Scientist: This site on a bacterial nucleotidase mixes small hydrophobic side chains with charged ones, across helices and loops. How does a nanobody fit closely against such a surface while satisfying the polar groups it covers?

The target sequence is: MRLGIDIGKVIINGPAHPEGGDTAFFTGDTARMLRTPAMPGSFEAIARLVALFDGRVWLVSKCGERVRRRTVEWLGHHDFAGRTGIPPDRVRFCRRRPDKAIHCAELGLTHFVDDTLEVHEALRGLVPHLYLFGPQAAVPAWTRHTPVWTDVEEAVTATFAGTPAGRDR

The starting nanobody, numbered sequentially rather than by an antibody scheme, is: EVQLVESGGGLVQPGGSLTLSCAASGFTFSTYVMAWYRQAPGKKRELVAAISTIDRPAYMDSVKGRFTISRDNAKNSVYLQMNSLRAEDTAVYYCARLPNPNDPDISWGQGTLVTVSS

Predicted starting complex, target first:
Amino acid sequence: MRLGIDIGKVIINGPAHPEGGDTAFFTGDTARMLRTPAMPGSFEAIARLVALFDGRVWLVSKCGERVRRRTVEWLGHHDFAGRTGIPPDRVRFCRRRPDKAIHCAELGLTHFVDDTLEVHEALRGLVPHLYLFGPQAAVPAWTRHTPVWTDVEEAVTATFAGTPAGRDR
Amino acid sequence: EVQLVESGGGLVQPGGSLTLSCAASGFTFSTYVMAWYRQAPGKKRELVAAISTIDRPAYMDSVKGRFTISRDNAKNSVYLQMNSLRAEDTAVYYCARLPNPNDPDISWGQGTLVTVSS
């Protein structure tokens, strides 16, 4: 079992930034960017999932170079690696949302959490368990809506309990 | 026993085309993600393209627009159409069956050599 997790609007809660939402993360000075809040419960939930997946968890994010550098700096500032157990060398970046598919295939990911339906469409039939994170206007039948991190944990944990031939808890 | 047998490799000029084929047996082909990897001399084996159980392809950036992966579940076969070939595409190409929750290991073919040389 191998888990992939998006960063934007899944871990980094840019829209909730009190000093201008996403603008503060993408274009604000460094101090303002670093005050961007984490998605509620994300670090704690991810730490428990790292234990469930025996450390086999990666971050997969779409962004340009400037946002990549900000993302890496934000993760470092909040001690994401120490708090979750995901080391920096397990973070993958790409330029376009559908390009996440090649990283998911390369990493052999079985589970993926992302807030963007376009990414889910690109991963359909490639990743067995897809979790559409956060608020959504419409949810296709072939993906599972997980609005918050407690929903992600519940849905992901259920796939371990329901695996009759290879059950690991 | 899982078997993956590649064919179609050879020598081609820059700008030329080749079609690689992989015949699969020993498993339920339609339920697995299939892929092509390549390994150039002195380099690590790298994923080139993958095709999902619902025929959705994914490509590395360097081959996108030039290579096309496809599958035929009736023939238990996966293909790689390679167009506009370049010297840097020279490698041994491997067919692969990607892992799933029930089968955690990649299964590999023996490889077929593609040489792009003027």

Colleague: Every structure and change in binding here is predicted, not measured. At the start, the binder's V33 in CDR1 and S52, T53 and I54 in CDR2 meet the target loop from R124 to L126. Binder L47 and A58 rest on the helix carrying target I102, while P101 in CDR3 lies against target M1 and P128. Each mutant is compared with the running best.

Scientist: Give me a call on P101K: keep, cut, or indifferent?

Colleague: Cut; predicted binding worsens. The proline ring that touches target M1 and P128 gives way to a flexible, charged chain. The lysine cannot be placed reliably, so the contacts don't reveal the cause.

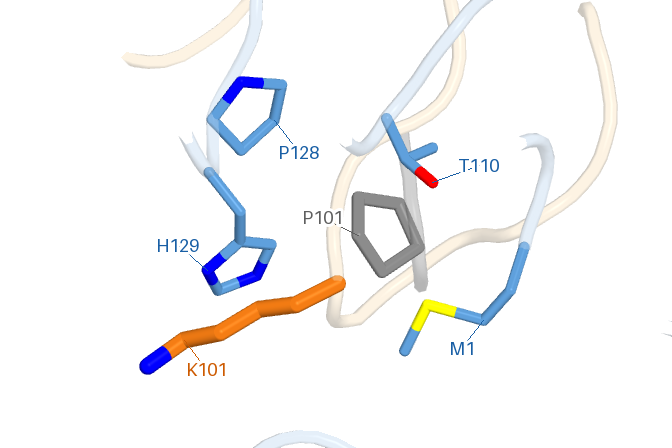
P101K is shown near target M1, T110, P128 and H129, with the old side chain gray, the new one orange and target residues blue. Each close-up shows one of several predicted models, with close polar atoms joined by dashes; the text follows the consensus of the predictions, so the two can differ.

Scientist: Would the binder bind better or worse after A50L?

Colleague: Worse, according to the prediction. A50 in CDR2 only grazes target A105. The mutant's pose is uncertain, but leucine may need more room than that light contact suggests.

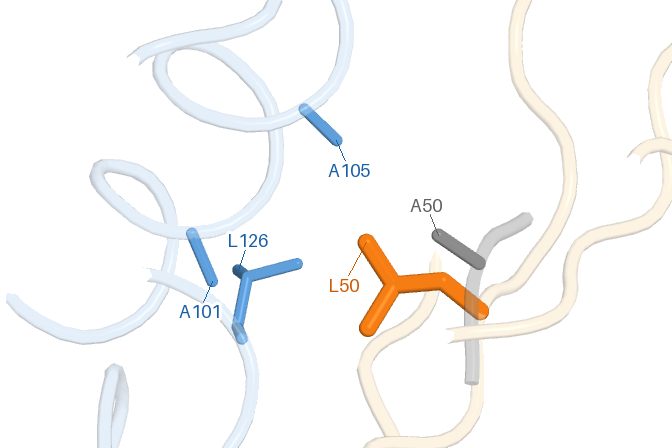
A50L is shown with target A101, A105 and L126.

Scientist: Estimate whether A58M improves, impairs, or maintains binding.

Colleague: It is expected to impair it. A58 in CDR2 sits against target A101 and I102. A long methionine could be hard to accommodate so near the helix, though there is no dependable structure to confirm that.

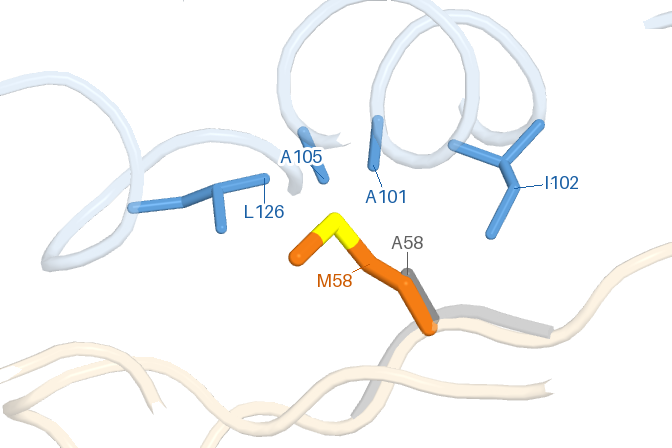
A58M is laid onto the earlier design's pose, beside target A101, I102, A105 and L126.

Scientist: Is the P101A mutant worth synthesizing if my goal is tighter binding?

Colleague: No, it is predicted to bind worse. Alanine offers target M1 and P128 less surface than proline, and its placement is unresolved. Since lysine also loses, proline's shape or rigidity may be useful in the starting design.

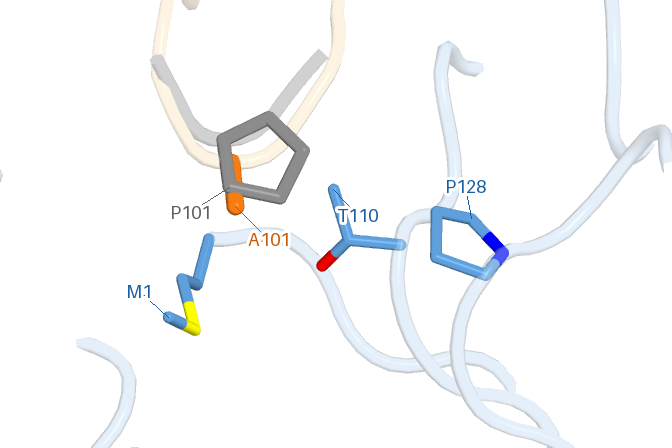
P101A is shown with target M1, T110 and P128.

Scientist: What's your call on V33F: keep, cut, or indifferent?

Colleague: Cut; computed binding weakens. Valine already reaches target L126, so a phenyl ring might crowd that loop. That is an inference, as the mutant has no clear binding geometry. The start remains the running best.

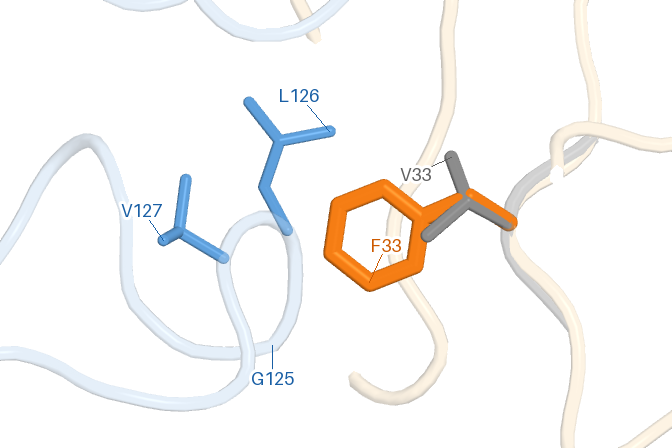
V33F is laid onto the earlier design's pose, beside target G125, L126 and V127.

Scientist: Would binding be better or worse after I106R?

Colleague: Far better, the prediction says. I106 in CDR3 has no consistent contact with the target, whereas arginine hydrogen-bonds to the backbone of target A105 and E106. Carbonyls near the end of a helix often lack partners, which probably suits arginine's long reach and donor groups. I106R is carried forward.

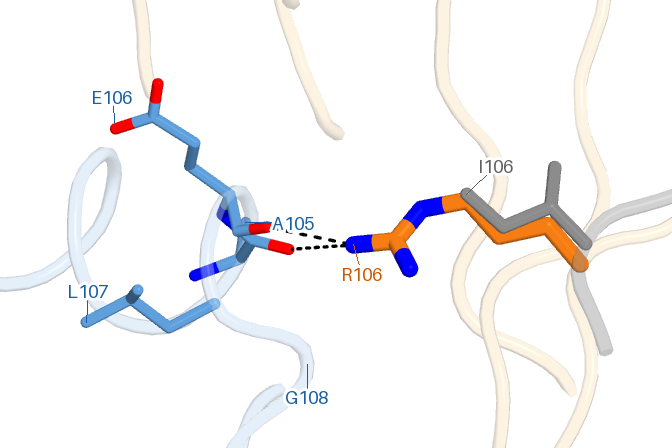
I106R is shown with target A105, E106, L107 and G108.

Scientist: On that background, estimate whether P101R improves, impairs, or maintains binding.

Colleague: It is predicted to impair binding severely. Here the proline nestles against target M1, T110 and P128, while arginine leans on target H129 instead. That contact apparently cannot repay what is lost in this design.

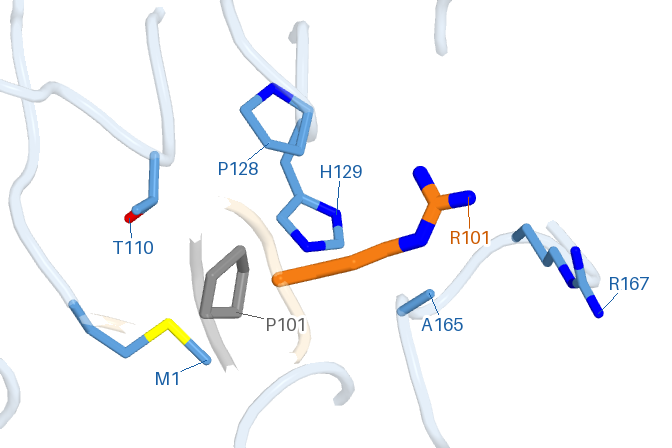
P101R is shown with target M1, T110, P128, H129, A165 and R167.

Scientist: Is A50Y worth making for tighter binding?

Colleague: No, its modelled binding is far worse. In the running best, A50 just brushes target I102 and A105. The tyrosine mutant has no trustworthy pose, but with leucine losing too, limited space is a reasonable reading.

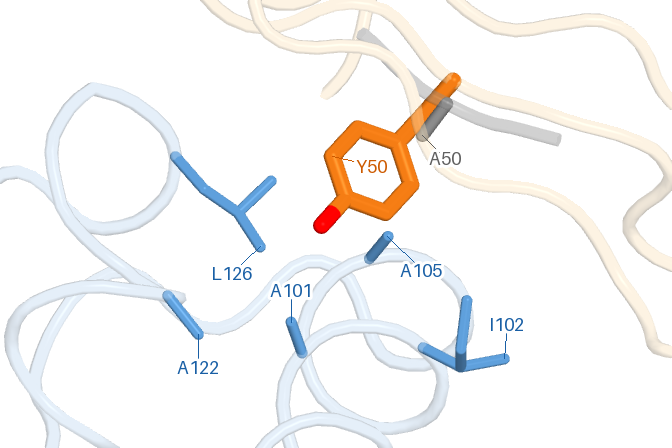
A50Y is shown with target A101, I102, A105, A122 and L126.

Scientist: Keep, cut, or indifferent on L98F?

Colleague: Cut; predicted binding falls sharply. L98 in CDR3 presses against target A105. Where phenylalanine would settle is unclear, but its broad, rigid ring may fit the helix less well than leucine does.

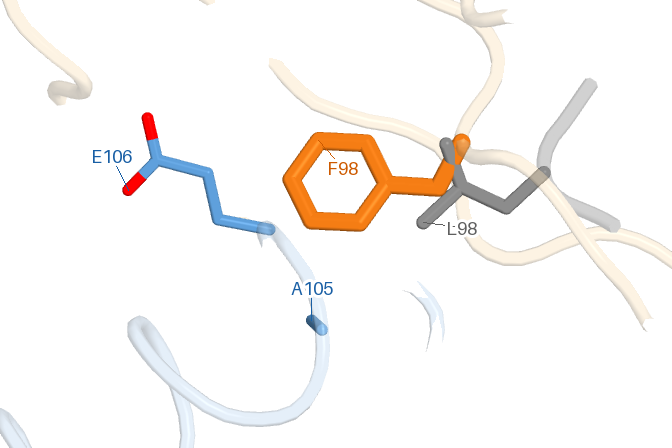
L98F is shown with target A105 and E106.

Scientist: Would the nanobody bind better or worse with I54W?

Colleague: Worse, as modelled. Both side chains lie against target R124, and binder S52 even gains a hydrogen bond to that residue's backbone. The contacts don't explain this loss.

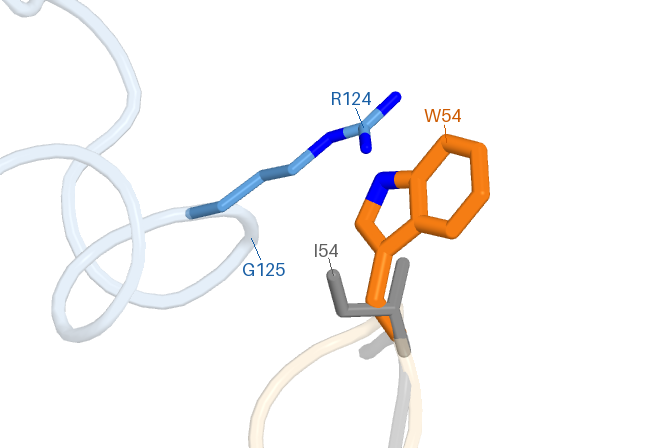
I54W is shown with target R124 and G125.

Scientist: Do you expect S52G to improve, impair, or maintain binding?

Colleague: The prediction is that it impairs it. Serine fits against target G125 and L126, which glycine hardly reaches, and binder R106 loses its hydrogen bond to the backbone of target A105. Binder D61 gains a salt bridge with target R96, and binder P99 meets target G108, but these seem not to compensate.

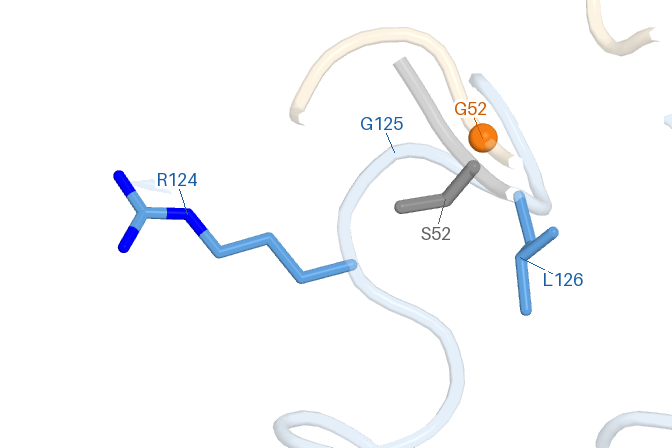
S52G is shown with target R124, G125 and L126.

Scientist: If I want tighter binding, is T53N worth synthesizing?

Colleague: No, it is expected to bind far worse. T53 hydrogen-bonds to the backbone of target G125 through both its main chain and its side chain. Asparagine is polar too, but may not reproduce threonine's fit against the loop. No reliable pose is available to check that.

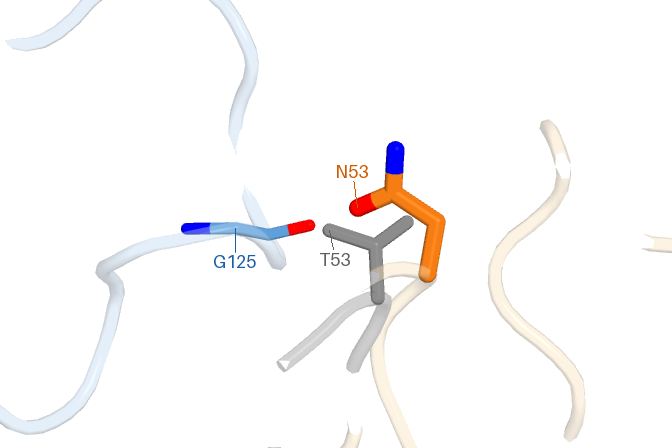
T53N is shown with target G125.

Scientist: Give me a call on V33A: keep, cut, or indifferent?

Colleague: Keep; predicted binding improves greatly. Alanine still touches target L126, and contacts shift elsewhere. The binder's framework Y37 gains a hydrogen bond to the backbone of target A105, and binder P99 meets target T110. Binder T53 trades its side-chain hydrogen bond to target G125 for packing, while A58 leaves target A101 and I102. Given the loss with phenylalanine, a smaller residue may let the binder seat itself better. The running best is now V33A/I106R.

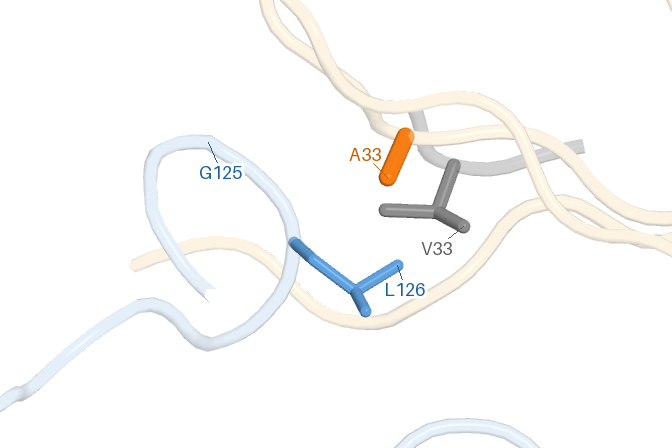
V33A is shown with target G125 and L126.

Scientist: With V33A in place, would binding be better or worse after P101R?

Colleague: Better, by this prediction. The proline now touches only target P128. Arginine hydrogen-bonds to that residue's backbone and to target H129, which it also rests against. Meanwhile binder Y37 gains packing against target E106, and binder L47 a backbone hydrogen bond to it. The same mutation loses heavily without V33A, so the altered seating plausibly leaves proline less to contribute and brings polar partners within arginine's reach. P101R joins the running best.

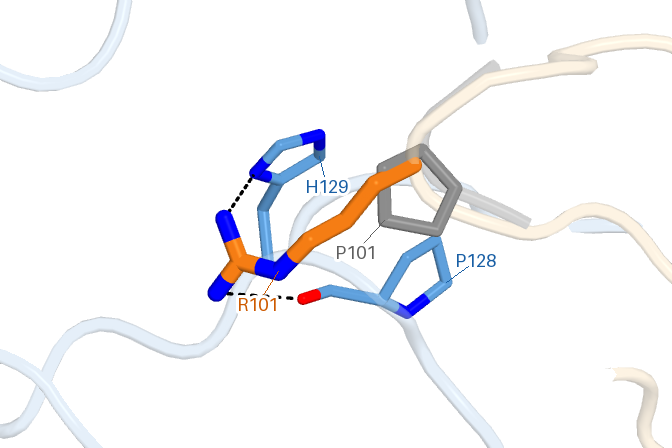
P101R is shown with target P128 and H129.

Scientist: Estimate whether R106E improves, impairs, or maintains binding.

Colleague: It strongly impairs computed binding. Binder R106 hydrogen-bonds to the backbone of target E106 and lies against target G108, despite the like charge of target R2 nearby. Glutamate only skims target A105 and G108, and the newly gained contacts of binder Y37 and L47 with target E106 disappear. Donating to the backbone, which a carboxylate cannot do, seems to matter more than relieving the repulsion. Arginine stays.

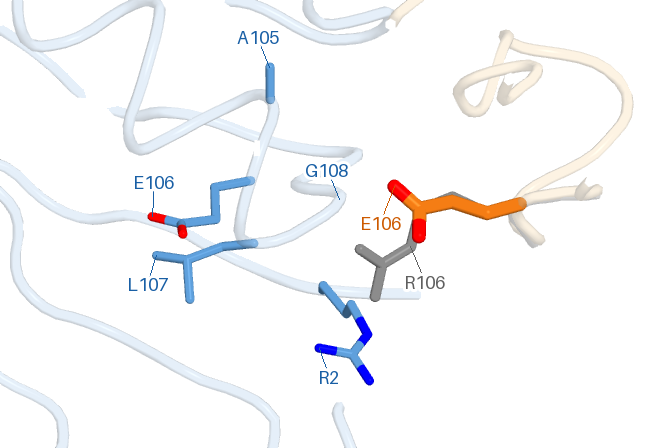
R106E is shown with target R2, A105, E106, L107 and G108.

Scientist: Which design ranks highest overall?

Colleague: V33A/P101R/I106R, which is predicted to bind far better than the start and has a confidently modelled interface.

Its sequence is: EVQLVESGGGLVQPGGSLTLSCAASGFTFSTYAMAWYRQAPGKKRELVAAISTIDRPAYMDSVKGRFTISRDNAKNSVYLQMNSLRAEDTAVYYCARLPNRNDPDRSWGQGTLVTVSS

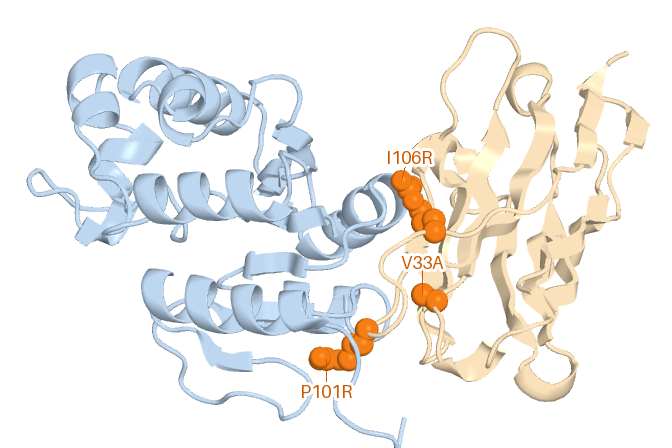
The final complex has the target in pale blue and the binder in pale orange, with the V33A/P101R/I106R side chains as orange spheres.

Scientist: So what does this target want from a binder?

Colleague: The predictions favor hydrogen-bond donors that reach its backbone. Binder Y37 and R106 serve the helix end at target A105 and E106, T53 pairs with target G125, and R56 reaches target E121. Arginine at binder position 101 engages target P128 and H129, but is favored only alongside alanine at 33.

Around those bonds, they favor modest side chains on the binder: A33 and S52 against target L126, I54 against target R124, and L47 and L98 against target A105. They disfavor added bulk at binder positions 33, 50, 54, 58 and 98, as well as glycine at 52, asparagine at 53 and glutamate at 106. Because a mutation's predicted value can reverse when the fit changes, one rejected on an earlier background can deserve another look.